The surface covered by this binder was a short stretch of helix, part aromatic and part charged, together with a neighbouring strand and several polar loops. It belongs to a polymerase beta nucleotidyltransferase domain-containing protein from Clostridia. The binder, a 64-residue miniprotein, lay against it with its first and third helices.

Target sequence: MKNRPVSQEYLENLRRAWQERARRKKEDMEKLRREALLKASAAAAHLKAKYGAAAVYLFGSLAGGGHFCKSSDIDLLVEGFPPEKSYWRMLVELEEITSPLEVSVVLAEDAVPGLREKARKEGILL

Starting binder: SKRRRRAINRMLKNAILEVMSVPPGSERLLAVKKSAVEFMRQVARRYPTPQVLAMYKHLVKDIF

Co-folded model of the target and the binder:
Amino acid sequence: MKNRPVSQEYLENLRRAWQERARRKKEDMEKLRREALLKASAAAAHLKAKYGAAAVYLFGSLAGGGHFCKSSDIDLLVEGFPPEKSYWRMLVELEEITSPLEVSVVLAEDAVPGLREKARKEGILL
Amino acid sequence: SKRRRRAINRMLKNAILEVMSVPPGSERLLAVKKSAVEFMRQVARRYPTPQVLAMYKHLVKDIF
């Protein structure tokens, strides 16, 4: 008797399942962002302590609140990196700190026009 | 291009880790450094974006 095809109850169950998946996905993304922020802070501390960096800014999707996922990079702009120190040794050290998340480091001297200003205005100083 | 950039970065990371694993002063170290520089030179020629050119500049600077 109660075997209505495409019933309102069936549609409500589909909608509820969709809402639960969306909520769980948002929670997972927020947890990942928090973990990434902690790792970005640890990377900045390493840059300041070992390399004497004057400032480290987080920019990109992690800083801006956009979509962030496991394949997203931690994007850092670094001011005051000493020219006599190895950029690549530093990057390898940071990747160990941020693993399994990848890190992208832009030195202020290498930044495309406007990036330093955008990072200072819209980024997160770490 | 994000997928390509990540693949290039992974390959460069592996090359640098190999360089860091070789004892200072060995003939193998020089060969490994030259291989990394040549690889990055080819990447910079094919993908001459500001980021890739900066990565190449830093690699050459680190070798010499």

Every structure and outcome here was computed, and none was measured. Each round made one edit to the incumbent, the best design up to that point. Among the residues discussed, those numbered up to 64 are the binder's, and those numbered higher are the target's.

Round 1 tried D62I, and with it the target was predicted to be held far more weakly. On the binder's third helix, D62 had hydrogen-bonded to the target's S86 and to the backbone of Y87 and W88, where a loop runs into a helix. An isoleucine side chain cannot make those bonds, and the variant had no reliable placement on the target.

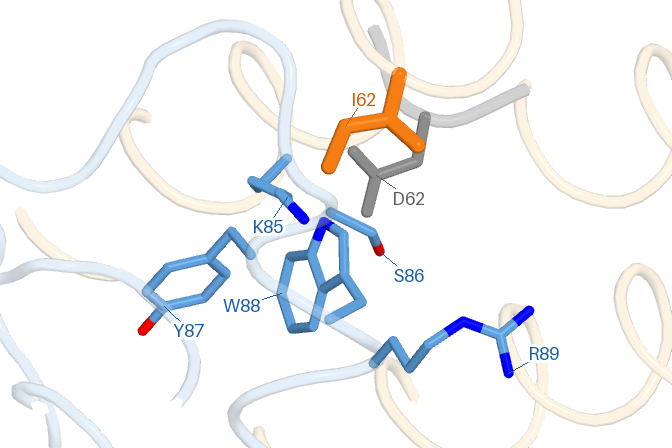
D62I, with the old side chain in gray, the new one in orange, and target residues K85 through R89 in blue. Only one of the repeated predictions is pictured each time, with dashes for its possible hydrogen bonds; the description keeps to bonds found in a majority of the models.

With D62Q, in round 2, the binder was expected to bind far less tightly. Glutamine can form hydrogen bonds, but it is neutral and longer than aspartate, and again no convincing complex emerged. Polarity alone seemed insufficient at this site.

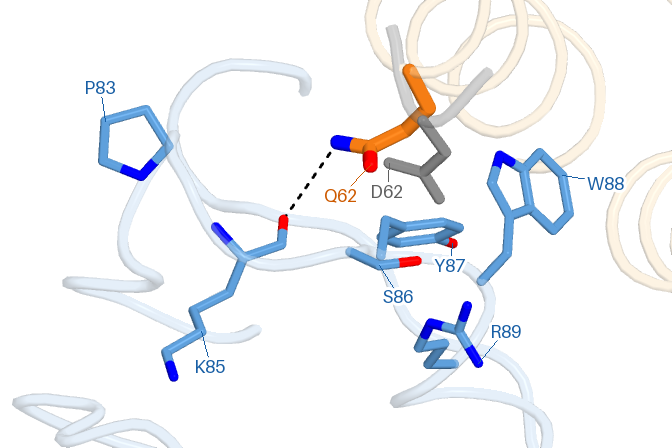
D62Q beside target residues P83 and K85 through R89.

In round 3, M20I seemed to leave predicted affinity about where it was. On the first helix, methionine had rested against the target's R89 and V92, whereas isoleucine reached only V92. The contact with R89 apparently added little from this position, and the starting design stayed the incumbent.

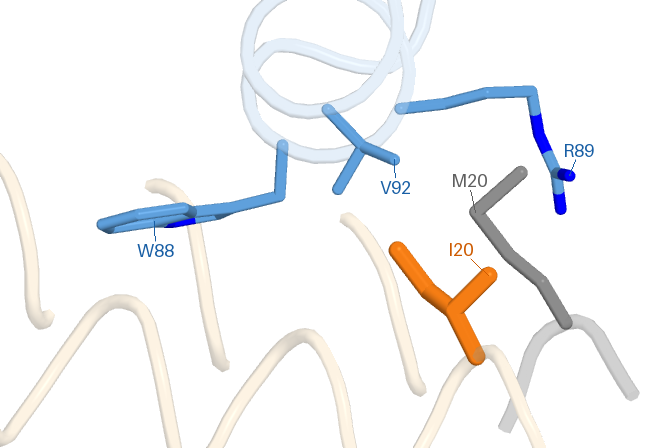
M20I with the target's W88, R89 and V92.

In the M55V variant of round 4, modelled recognition of the target was poorer than in the incumbent. M55 had leaned on the target's W88 and hydrogen-bonded to it through its own backbone. Valine branches close to the backbone and is less comfortable in a helix, so it may have disturbed that arrangement, though the variant's pose was too uncertain to tell.

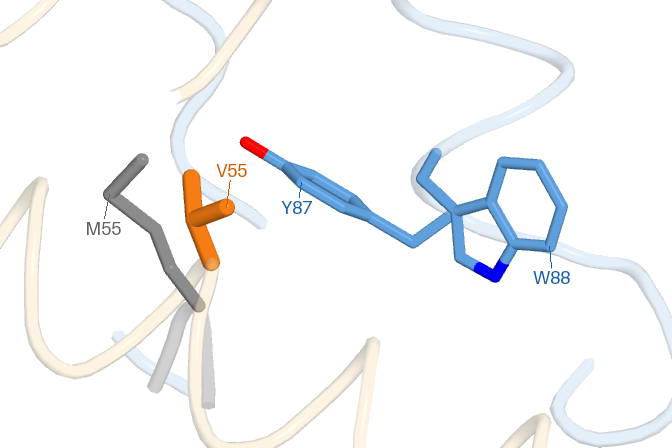
M55V next to the target's Y87 and W88.

K61D, applied in round 5, yielded a looser predicted binder. The lysine had reached from the third helix to a target loop, touching P83 and hydrogen-bonding to its backbone. Aspartate is much shorter and cannot donate a hydrogen bond to a backbone carbonyl, which may be why the variant found no well-defined position.

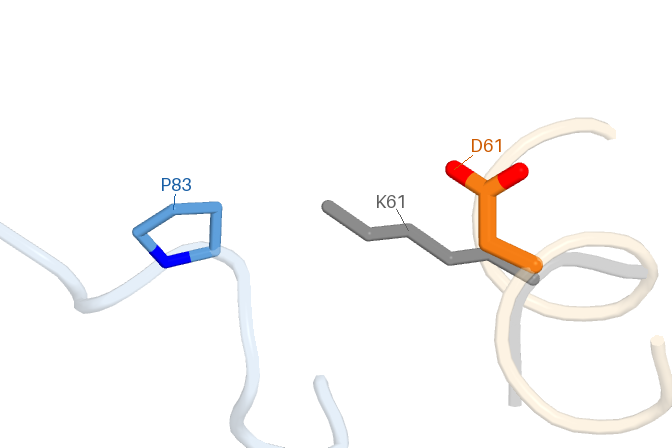
K61D and the target's P83.

Round 6 brought R10H, with which the target was predicted to be held about equally tightly. Arginine had only grazed the target's E102, while histidine formed a hydrogen bond with it. The new bond brought no evident advantage, and the edit was not kept.

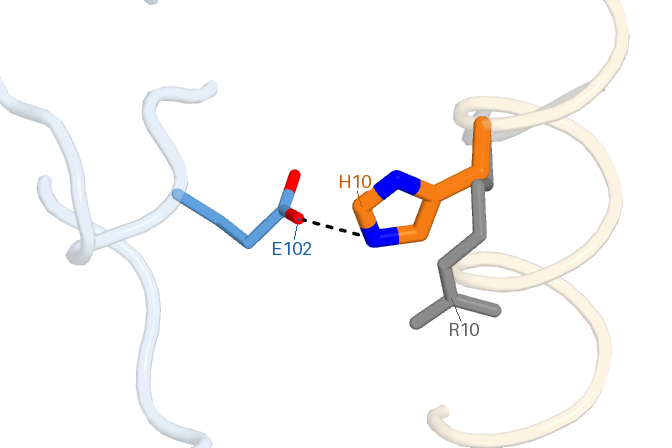
R10H near the target's E102.

With R6K, in round 7, the binder was expected to bind about as tightly as before. Lysine preserved the arginine's contact with the target's S71, including the hydrogen bond to its backbone, but gave up the salt bridge to D73 and the packing against E102. Those interactions appeared dispensable in this design. R6 stayed.

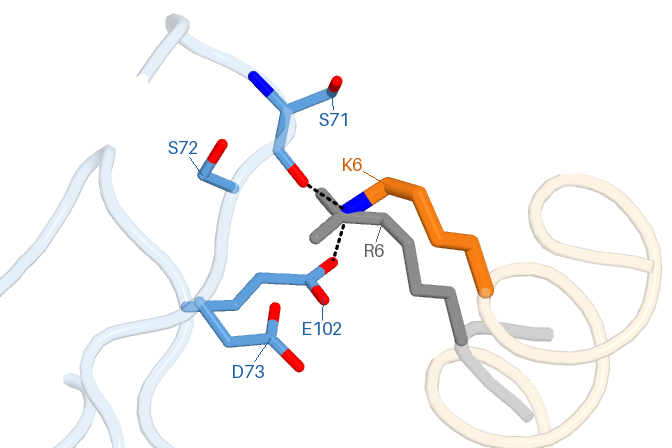
R6K among the target's S71, S72, D73 and E102.

In round 8, M55D appeared to leave computed affinity essentially unchanged. Aspartate kept both the backbone hydrogen bond to the target's W88 and the packing against it. Since a charged residue was tolerated where valine was not, shape near the backbone probably mattered more than hydrophobicity. The incumbent retained methionine.

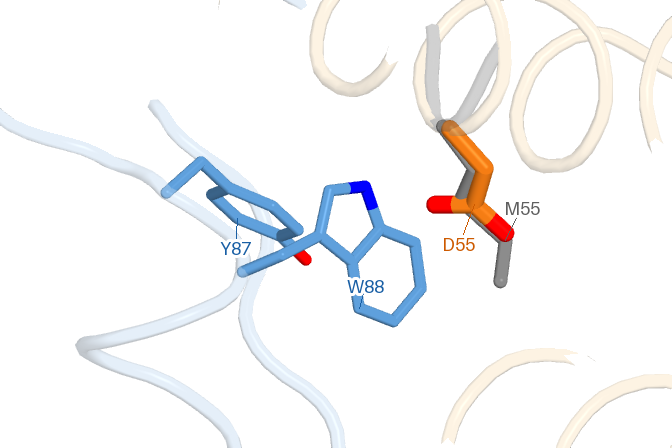
M55D next to the target's Y87 and W88.

In round 9's H58N variant, predicted recognition fell below the incumbent's. The histidine had done two jobs, lying against the target's Y87 and hydrogen-bonding to D110. Asparagine offers polar atoms but has no ring and less reach, so it plausibly could not do both. No dependable pose was available to check this.

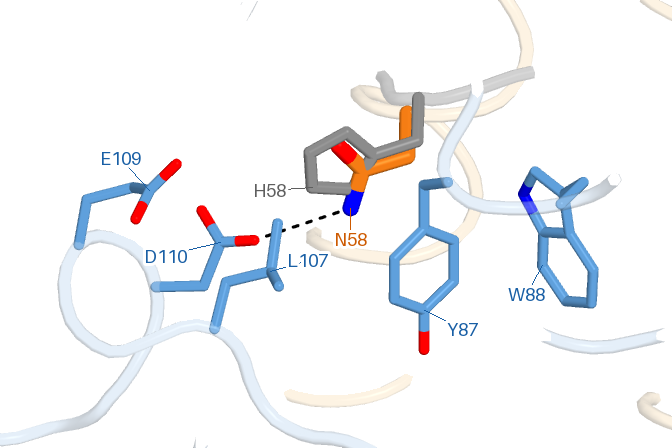
H58N with the target's Y87, W88, L107, E109 and D110.

L12A, applied in round 10, yielded a far tighter predicted binder and became the incumbent. Leucine, on the first helix, had pressed against the target's W88, while alanine made no consistent contact. However, the binder's K13 now lay against W88 and stopped packing against E95. R10 took over from R6 in bonding to the backbone of the target's S71, and gained a salt bridge to D73. One reading is that leucine had crowded the tryptophan, and trimming it let neighbouring residues fit better.

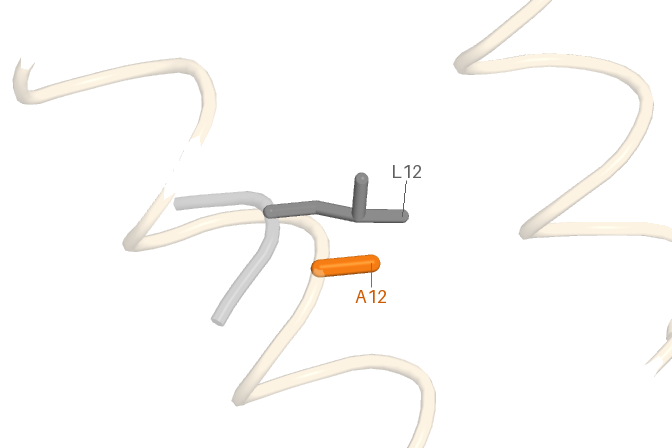
L12A, with the old binder laid onto the new pose and no target residue close enough to draw.

Round 11 added N9K, and the target was predicted to be held more tightly. Asparagine had made no lasting contact from this first-helix position. Lysine ran along the target's W88 and L91, formed salt bridges with E95 and E102, and hydrogen-bonded to the backbone of V103. Its hydrocarbon stem and charged tip seemed well matched to a greasy patch bordered by acids.

The pose shifted too. The binder's R5 paired with D73, and R6 regained its bond to S71 and touched E102, while R10 let go of S71 and D73 and K13 left L91. N9K was carried forward with L12A.

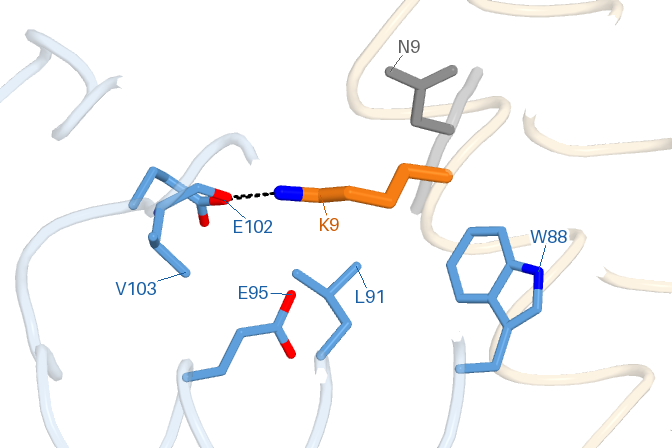
N9K, with the old binder laid onto the new pose, among the target's W88, L91, E95, E102 and V103.

With R45E, in round 12, the binder was expected to bind much as the incumbent did. This position sat on the second helix, where neither side chain engaged the target, which probably explains why reversing the charge mattered so little. The edit was dropped.

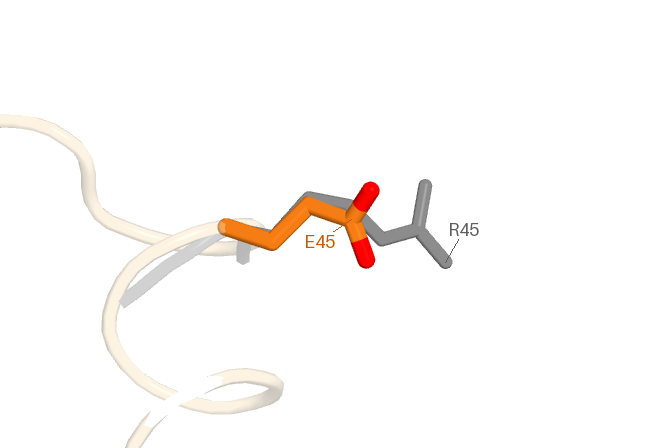
R45E, with no target residue close enough to draw.

In round 13, R5N seemed to leave predicted affinity where it stood, and it was not adopted. Asparagine lost the arginine's salt bridge to the target's D73 and put nothing in its place. Exposed ion pairs compete with water, so this one, near the binder's tip, may have been worth little.

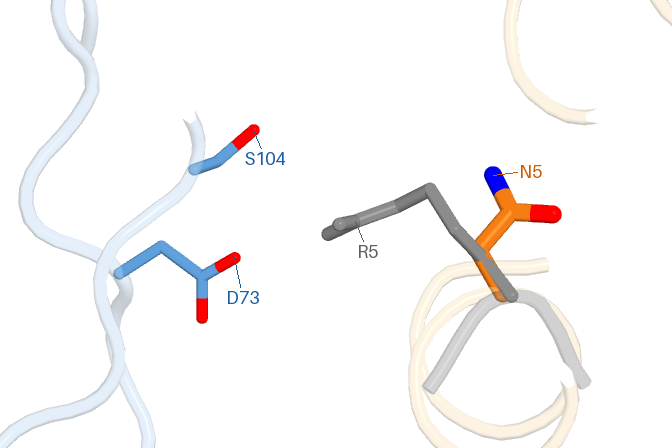
R5N with the target's D73 and S104.

In the D62N variant of round 14, computed recognition was far poorer than in the incumbent. Asparagine is nearly the same shape as aspartate, yet it gave no trustworthy pose. Together with the isoleucine and glutamine results, this pointed to the carboxylate itself. Backbone NH groups at the start of a helix, where the target's Y87 and W88 sit, tend to favor a negatively charged acceptor, and D62 probably served as that cap.

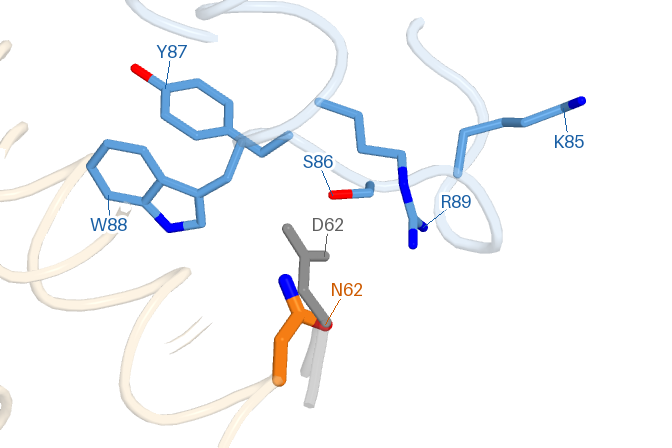
D62N beside target residues K85 through R89.

I16F, applied in round 15, yielded a tighter binder in the prediction and joined the incumbent. From the first helix, isoleucine had touched only the target's W88, whereas phenylalanine covered both W88 and R89. The binder's L59 also came into contact with W88, while the R5 salt bridge to D73 lapsed. The broad ring likely filled out the packing around the tryptophan.

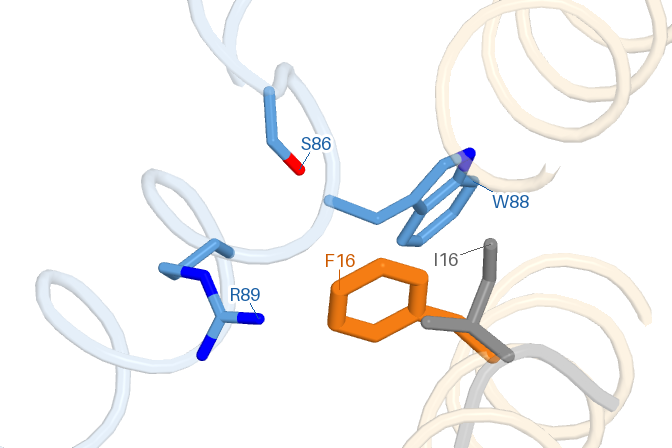
I16F with the target's S86, W88 and R89.

Round 16 tried F16D, with which the target was predicted to be held far more weakly. Aspartate still touched the target's W88 but lost R89, which the binder's M20 picked up. Replacing a large ring with a small charged group probably cost both nonpolar contact and the energy of stripping water from the charge. F16 remained.

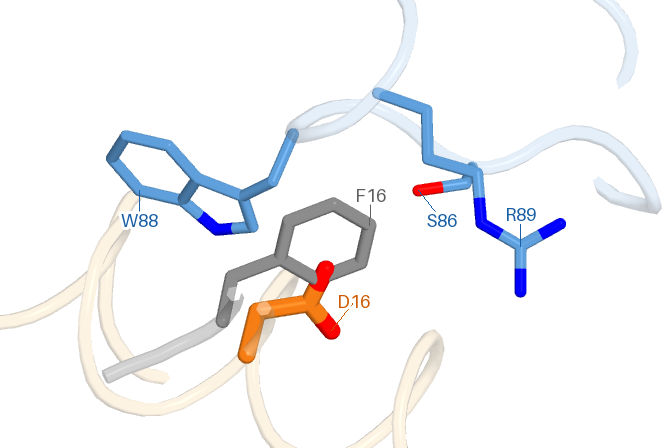
F16D with the target's S86, W88 and R89.

With F16Y, in round 17, the binder was expected to bind about as tightly as the incumbent. Tyrosine lay against the target's W88 and R89 just as phenylalanine had. The ring seemed to be the useful part and the hydroxyl merely tolerated, so phenylalanine stayed.

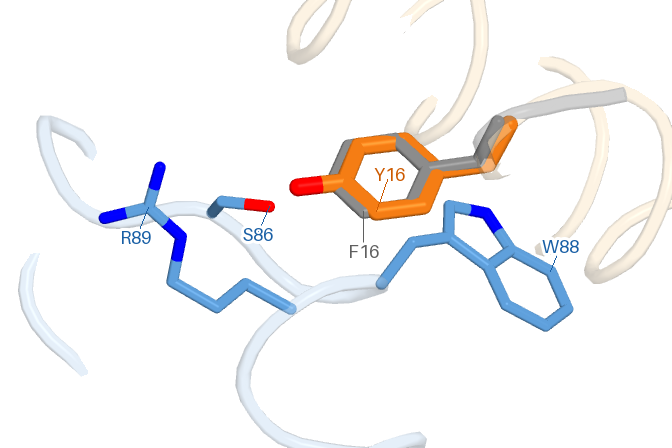
F16Y with the target's S86, W88 and R89.

In round 18, L53K appeared to leave modelled affinity about level. Although position 53 lay on the third helix, neither residue made steady contact with the target. The binder's H58 gained some packing against the target's D110, to no clear effect, and the edit was not kept.

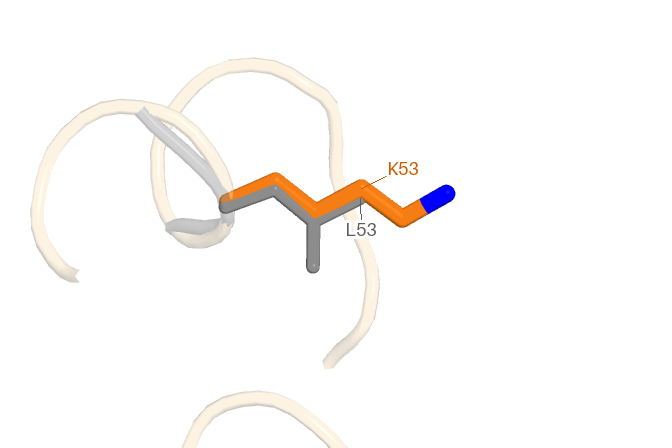
L53K, with no target residue near enough to show.

In the L17Q variant of round 19, predicted recognition roughly equalled the incumbent's. Glutamine rested on the target's V92 as leucine had, suggesting that this first-helix contact did not require a strongly hydrophobic residue. Leucine was retained.

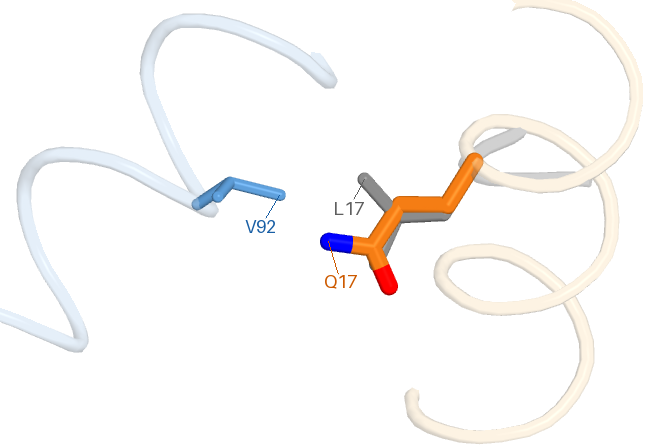
L17Q against the target's V92.

The best design overall was the one from round 15, carrying N9K, L12A and I16F. It was predicted to bind far better than the start, with a confidently modelled interface.

Final binder: SKRRRRAIKRMAKNAFLEVMSVPPGSERLLAVKKSAVEFMRQVARRYPTPQVLAMYKHLVKDIF

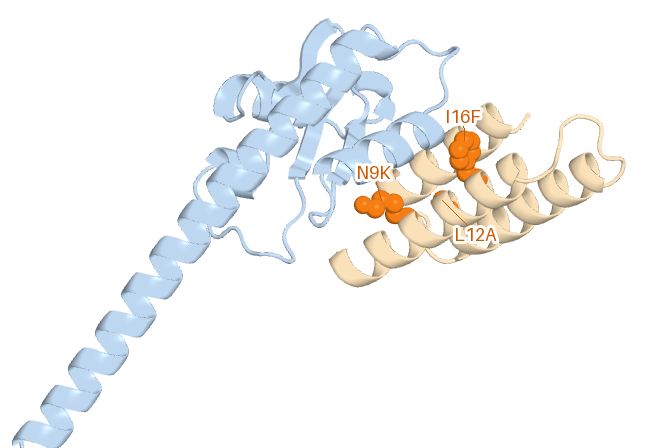
The whole final complex, with the target in pale blue, the binder in pale orange, and side chains that differ from the start as orange spheres.

Taken together, the predictions favored a binder that surrounded the target's W88 without crowding it. On the first helix, that meant lysine at 9 to cross the nonpolar patch and reach the nearby acids, and phenylalanine or tyrosine at 16 to cover W88 and R89. It also meant a small residue at 12, where alanine did touch W88 in the final complex. K13 sat alongside, contacting W88 and V92 and pairing with E95.

On the third helix, the predictions favored aspartate at 62 most strongly, with histidine at 58 spanning the target's Y87 and D110 and lysine at 61 reaching the backbone of P83. Binder positions 5, 6, 10, 17, 20, 45 and 53 each tolerated the one substitution tried, and 55 accepted aspartate. The choices to avoid, as modelled, were a neutral replacement at 62, aspartate at 16 or 61, asparagine at 58, valine at 55 and the bulk of leucine at 12.